# A minibinder against a metallo-beta-lactamase domain protein

The starting design was a helical minibinder of 64 residues. It sat against a helix and neighbouring loops and strands of its target, a metallo-beta-lactamase domain-containing protein from Actinomycetes. All structures and binding outcomes described here were predicted computationally, and none was measured.

Target sequence: MTTETDTDTDTDTDTDTGTGTGTLSLRRLGWAGVEIQLGDTRLLIDALENVAPLEPVLGPPKRPLPPIEAPAGTHALITHLHPDHYDRELLTRLAASGTIGCHASIAPDLAKDGIEAVAQELGQARRIGPLTVTPVTSLDWRGSDSYQVAWVVEGAGTRVIHCGDTMWHGNWWQIAREHGPFDVAFLPVNGVIARFEGYDATVPVTLTPEQAVEAAAVLGASAACAIHYELFNNPPTYTEQSDIPQRFGAAARLRGITAHLVTDGAAIPLPAPRGVVDDTGDSQGSA

Starting binder: MTVDEIMADEEFLSNFTEEQRQLLQRLYDAGIYSRFLKYLYKAYEKDLDYANSFMDVLEFYFGR

The two are predicted to dock like this:
Amino acid sequence: MTTETDTDTDTDTDTDTGTGTGTLSLRRLGWAGVEIQLGDTRLLIDALENVAPLEPVLGPPKRPLPPIEAPAGTHALITHLHPDHYDRELLTRLAASGTIGCHASIAPDLAKDGIEAVAQELGQARRIGPLTVTPVTSLDWRGSDSYQVAWVVEGAGTRVIHCGDTMWHGNWWQIAREHGPFDVAFLPVNGVIARFEGYDATVPVTLTPEQAVEAAAVLGASAACAIHYELFNNPPTYTEQSDIPQRFGAAARLRGITAHLVTDGAAIPLPAPRGVVDDTGDSQGSA
Amino acid sequence: MTVDEIMADEEFLSNFTEEQRQLLQRLYDAGIYSRFLKYLYKAYEKDLDYANSFMDVLEFYFGR
Repeated sequence: MTTETDTDTDTDTDTDTGTGTGTLSLRRLGWAGVEIQLGDTRLLIDALENVAPLEPVLGPPKRPLPPIEAPAGTHALITHLHPDHYDRELLTRLAASGTIGCHASIAPDLAKDGIEAVAQELGQARRIGPLTVTPVTSLDWRGSDSYQVAWVVEGAGTRVIHCGDTMWHGNWWQIAREHGPFDVAFLPVNGVIARFEGYDATVPVTLTPEQAVEAAAVLGASAACAIHYELFNNPPTYTEQSDIPQRFGAAARLRGITAHLVTDGAAIPLPAPRGVVDDTGDSQGSA
Repeated sequence: MTVDEIMADEEFLSNFTEEQRQLLQRLYDAGIYSRFLKYLYKAYEKDLDYANSFMDVLEFYFGR
């Protein structure tokens, strides 16, 4: 019988929130940290408060980060176990009343730290209130010894991806095909040259500004938001690229992508909803 | 305090496991990484729990 199918043509399920079905909002927390809010649901990704222990390796931080002010019930995700993406004390505090999500392969490590995480496999979606979160491929520069994911988050017609501190990889096209397009991609931009014992890289181990813009373009992102830059620099151990904001902006202009360089704690703009014909489509800016 | 003096401070070193002390010795011997000992020792002067947070980061990046 064909009478039942036509009422479910749109698979948008982000309206199942109970209350607070308003507009999704984004905020930069600092370093790689991002806050996503939709209604009463607050989600942090790679939130970081405690930078002092990183100083011996990454160098002295150039500025303090804002304290993470998270009401009871705030949820968190981490992309991977590096201490600049996994603030154990902060996550322990959040786990008291919210959920902590990670890829299944690192859930045992969080358990050793006393954190019971919700483990997800690549491509496995999970609902957090009105948000849907899905881990997808990312590339940690240390290979299989340090597993990393990117996080796709969607709700209220908005879709974003947080890429952690990934290197360039060959999966951007697959991610775009399966999960894109994105309103915003959060991408590392500091193109670090690392000299850790046993790892003397002569190539960047995180995306450079130019690589980040290209990744955003392939992902089909309307905007690229820079993360993971201009907080730490510790030559020769941890050497970030120079002139990052200028290079990111210039690359984005060349590629026709909106670039976001926002300060810690600031709101991250969202583009117009998809399906709206923008200025380039109407060409109404004639003299 | 110099890194030579830090590595001679038996009270300081007694707070760490054998594995952790081996890591500290490797950082000291490597020269280029010995400055991490100064960061760790400064944290220790504040309190041991603070020093352990620095030790955890060093172990993550340089542990074997």

The binder's fourth and fifth helices supplied most of the interface. Its F36, Y39, S53, F54 and V57 covered the target helix spanning A52 to V57, while its F60 and Y61 met the target loop from L81 to D84. Binder R26, Y33, F62 and R64 reached the target's R195 to E197 stretch, and binder R35 reached target T237.

## The target helix and its neighbouring loops

The first design changed the binder from F to Y at position 54, and predicted affinity was lower. In the fifth helix, F54 had rested against target A52, P53 and P56, a largely nonpolar patch. Tyrosine adds a hydroxyl that may have been awkward to accommodate there, but the variant could not be placed reliably enough to tell. The start remained the running best.

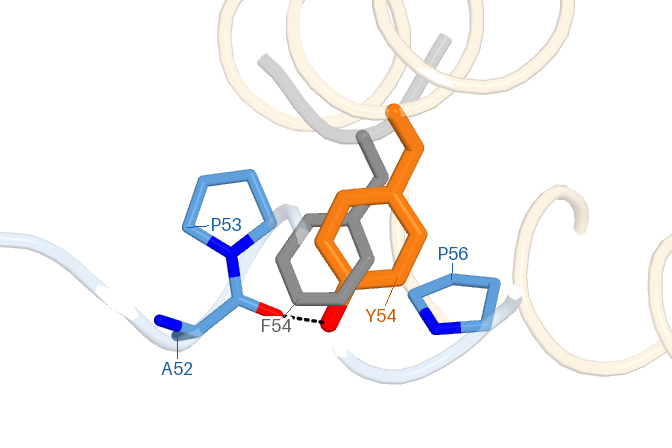
The change from F to Y at binder position 54 is shown with the old side chain in gray, the new one in orange, and target A52, P53 and P56 in blue. Each close-up shows one of several predicted models, with close polar atoms joined by dashes; some don't hold up in repeat predictions, and the text doesn't count them.

With R to K at position 35, in the binder's fourth helix, predicted affinity was higher. Arginine had formed a hydrogen bond with target T237, whereas lysine bonded to target N234. Both are positively charged, so the gain may have reflected how lysine's smaller tip fitted this loop. This design became the running best, and K35 was carried forward.

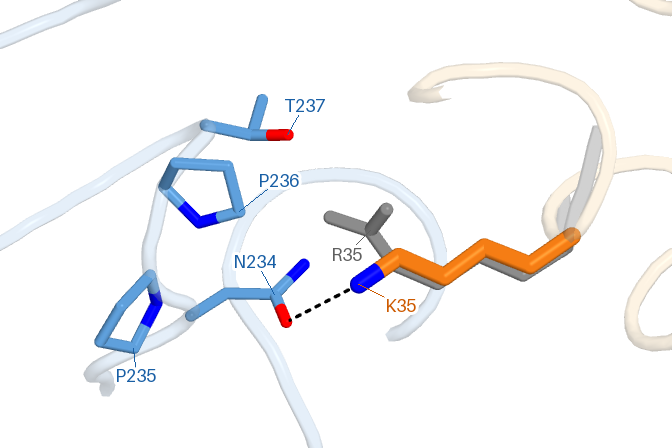
The change from R to K at binder position 35 is shown beside target N234, P235, P236 and T237.

Changing Y to F at position 39, also in the fourth helix, gave lower predicted affinity. The tyrosine had lain against target E55 and P56, and the variant had no dependable modelled placement. Phenylalanine lacks only the hydroxyl, which suggests that a polar tip was useful at this partly charged surface. Y39 stayed.

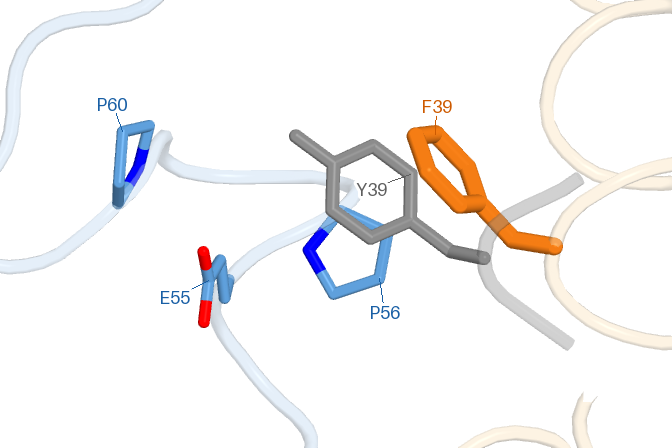
Target E55, P56 and P60 are drawn with the change from Y to F at binder position 39.

Next came F to W at position 60, in the fifth helix, for which predicted affinity was lower. F60 had pressed against target L81, H82 and P83, with a backbone hydrogen bond to target R142. Tryptophan kept the packing but lost that bond, while binder F36 gained contact with target T237 and binder L58 with target P56. The larger ring may have shifted the binder at a cost that the added contacts did not repay. The change was dropped.

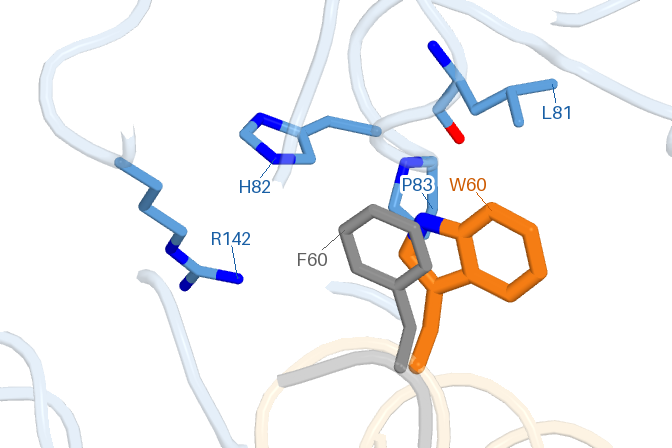
The change from F to W at binder position 60 appears with target L81, H82, P83 and R142.

A design with F to M at position 54 had far lower predicted affinity than the running best. Its binding geometry was uncertain. Methionine is nonpolar but flexible, and in this version of the binder it may have been a poor substitute for a rigid ring against target A52, P53 and P56.

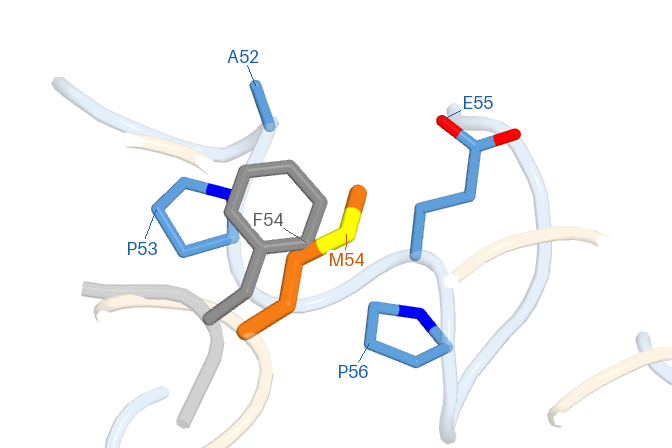
The change from F to M at binder position 54 is shown near target A52, P53, E55 and P56.

After the change from F to I at position 60, predicted affinity was lower. No trustworthy arrangement emerged for the variant. Isoleucine is shorter and branches near the backbone, so it may have covered target L81, H82 and P83 less well. Taken with the tryptophan result, this suggested that shape mattered as well as nonpolar character, and F60 was retained.

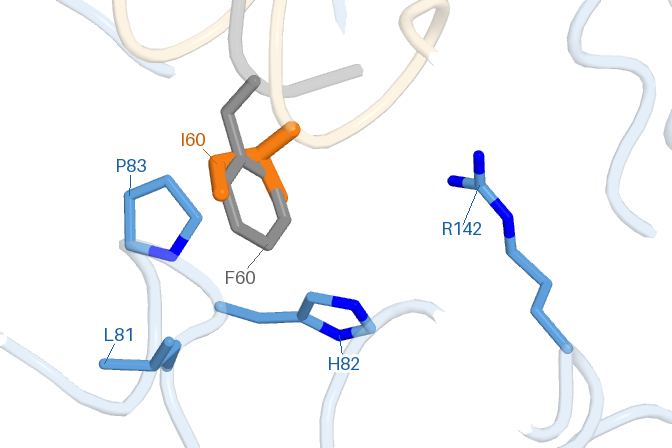
Target L81, H82, P83 and R142 accompany the change from F to I at binder position 60.

For F to W at position 54, predicted affinity was far lower. The bulkier ring may not have fitted where phenylalanine met target A52, P53 and P56, although the modelled complex was too uncertain to confirm this. The running best still differed from the start only by K35.

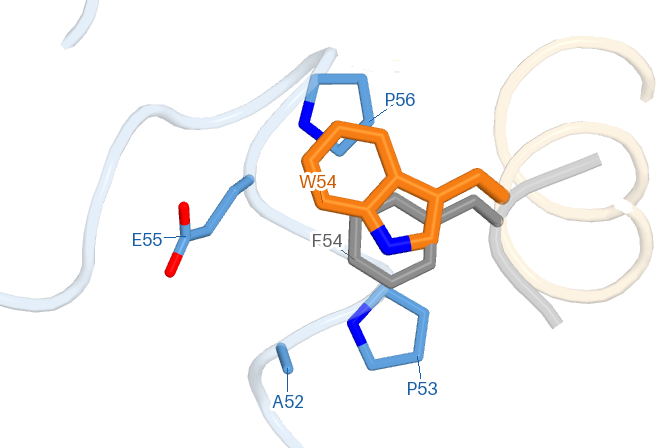
The change from F to W at binder position 54 is drawn with target A52, P53, E55 and P56.

## The binder's fourth helix and the loop before it

The change from Y to R at position 33 left predicted affinity far lower. From its binder loop, Y33 had made a hydrogen bond to the backbone of target R195. Arginine removed the aromatic ring and could have brought positive charge close to that target arginine. Either might explain the drop, but the new contacts could not be established, and Y33 was kept.

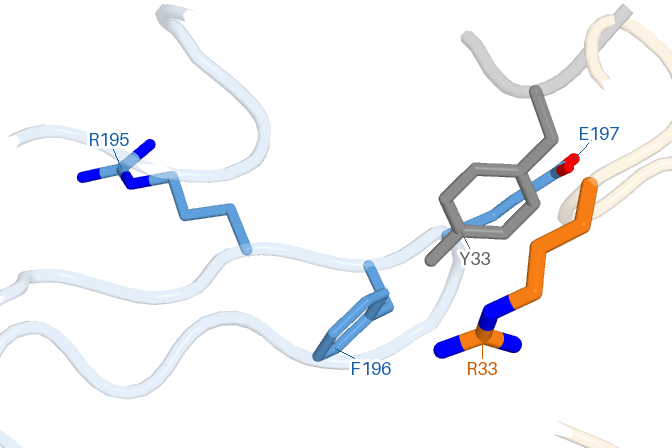
The change from Y to R at binder position 33 appears beside target R195, F196 and E197.

With F to A at position 36, in the fourth helix, predicted affinity was far higher. Phenylalanine had touched target P56 and V57, whereas alanine reached only P56. Elsewhere, binder R26 gained packing against target E197, binder Y33 settled against target T237, and binder K35 formed a hydrogen bond to the backbone of target P235. Binder D56 lost its salt bridge to target R88, and binder F60 lost its backbone hydrogen bond to target R142.

Such widespread effects suggest that removing the ring let the whole binder seat itself better. They also showed that the R142 bond was dispensable in this arrangement. The design with K35 and A36 became the running best.

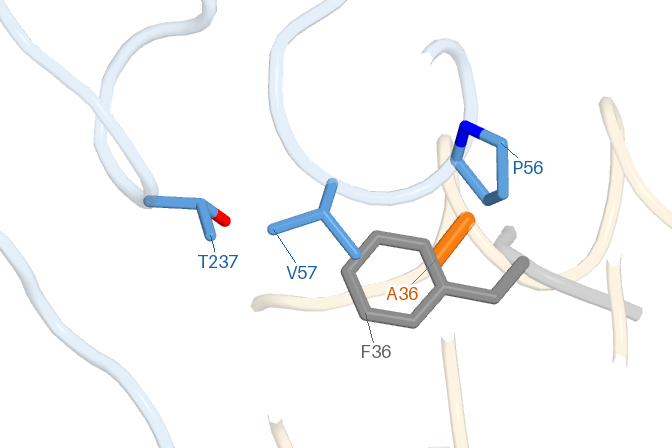
Target P56, V57 and T237 are shown with the change from F to A at binder position 36.

## Along the binder's fifth helix

On this new background, F to Y at position 54 left predicted affinity about the same. Tyrosine preserved the packing against target A52, P53 and P56, and added hydrogen bonds to target E55 and the backbone of A52. Binder Y50, however, lost contact with target A52. That loss, or the cost of stripping water from polar groups, may have offset the new bonds. The change was not kept.

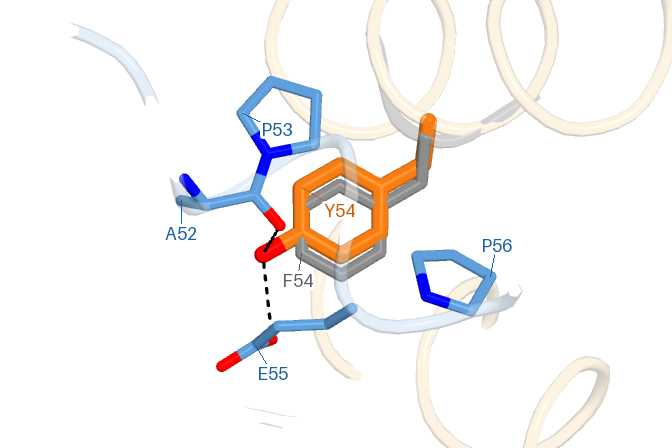
The change from F to Y at binder position 54 is shown among target A52, P53, E55 and P56.

When F to M at position 54 was made in the same running best, predicted affinity was essentially unchanged. Methionine lay against target P53, E55 and P56, giving up phenylalanine's contact with A52. The same change had been very costly alongside binder F36, so A36 appears to have made position 54 more tolerant. F54 nevertheless remained.

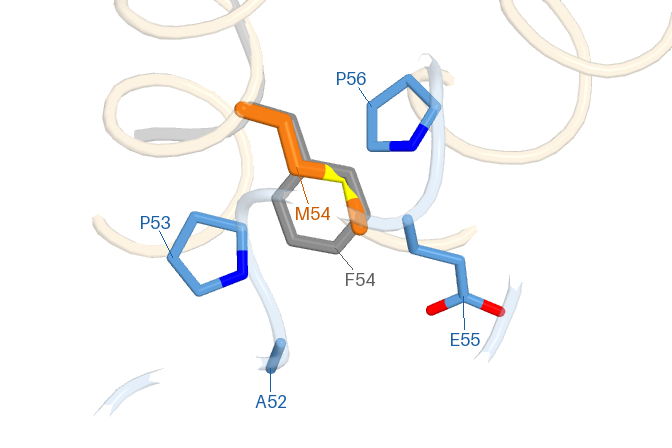
Target A52, P53, E55 and P56 are drawn around the change from F to M at binder position 54.

The design carrying F to R at position 62 roughly matched the running best in predicted affinity. Phenylalanine had nestled against target V57, F196 and E197, while arginine only grazed target R142, E197 and Y199. Meanwhile, binder L23 and L27 came against target E197, and binder I32 against target T237, perhaps compensating for the missing ring. F62 was retained.

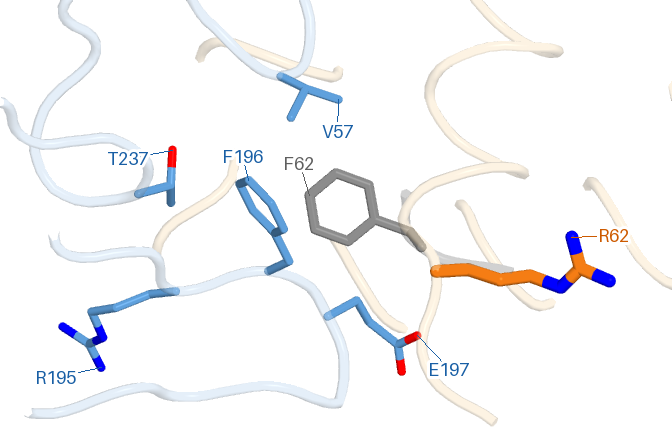
The change from F to R at binder position 62 appears with target V57, R195, F196, E197 and T237.

Changing Y to R at position 50 made no appreciable difference to predicted affinity. Tyrosine had leaned on target A52, which arginine scarcely reached. That contact therefore seemed to contribute little, and the running best stood.

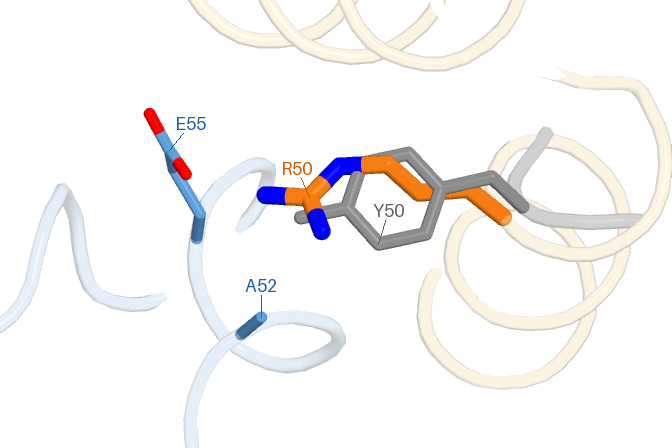
The change from Y to R at binder position 50 is shown next to target A52 and E55.

With Y to L at position 50, predicted affinity was higher. Leucine, like arginine, only brushed target A52 where tyrosine had packed, so the contacts do not explain the gain. A compact, nonpolar residue may have suited the binder's own fold. This design became the running best.

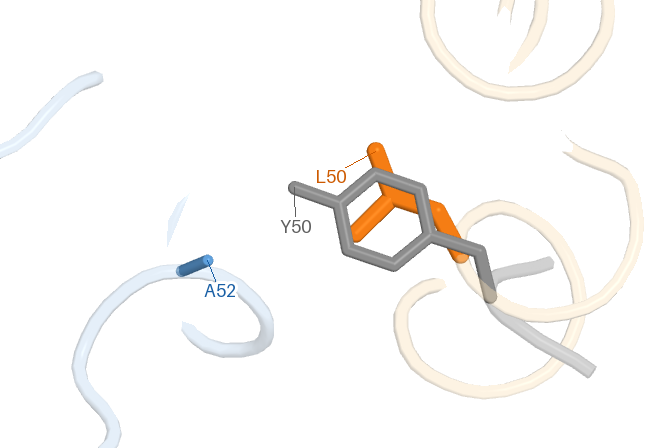
Target A52 is drawn beside the change from Y to L at binder position 50.

## The interface as a whole

The best design overall combined R to K at position 35, F to A at position 36 and Y to L at position 50. Its predicted affinity was far higher than that of the start, and its interface was modelled with confidence.

Final binder: MTVDEIMADEEFLSNFTEEQRQLLQRLYDAGIYSKALKYLYKAYEKDLDLANSFMDVLEFYFGR

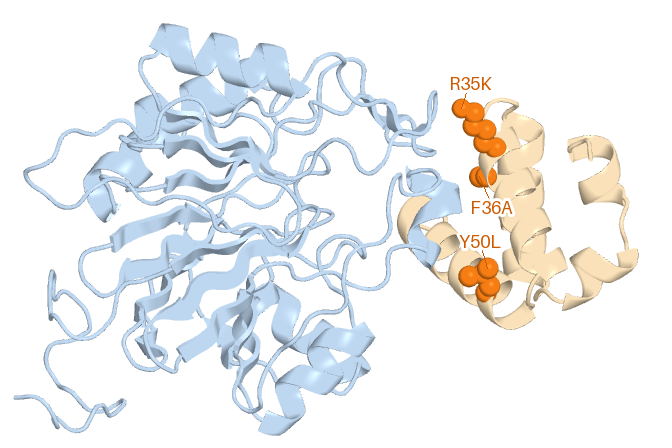
The whole final complex is shown with the target in pale blue, the binder in pale orange, and the side chains that differ from the start as orange spheres.

Against the target helix, the predictions favored a mostly nonpolar face built from binder A36, Y39, S53, F54, V57 and L58. Position 36 did far better with a small side chain, and position 39 did better with its hydroxyl. Phenylalanine was the most dependable choice at 54, where tyrosine and methionine matched it only once A36 was present.

Around that face, the predictions favored binder F60 against target H82 and P83, binder Y33 bonded to the backbone of target R195 and E197, and binder K35 at the backbone of target P235. Leucine was preferred at binder position 50, on the margin. Binder Y61, which bonded to target D84, and binder R26, which paired with target E197, were never varied, while position 62 accepted arginine as well as phenylalanine.

The choices to avoid were phenylalanine at 36 or 39, arginine at 33, tryptophan at 54, and tryptophan or isoleucine at 60. Those at 33, 39, 54 and 60 were tried only with binder F36 in place, so their predicted penalties could differ alongside A36.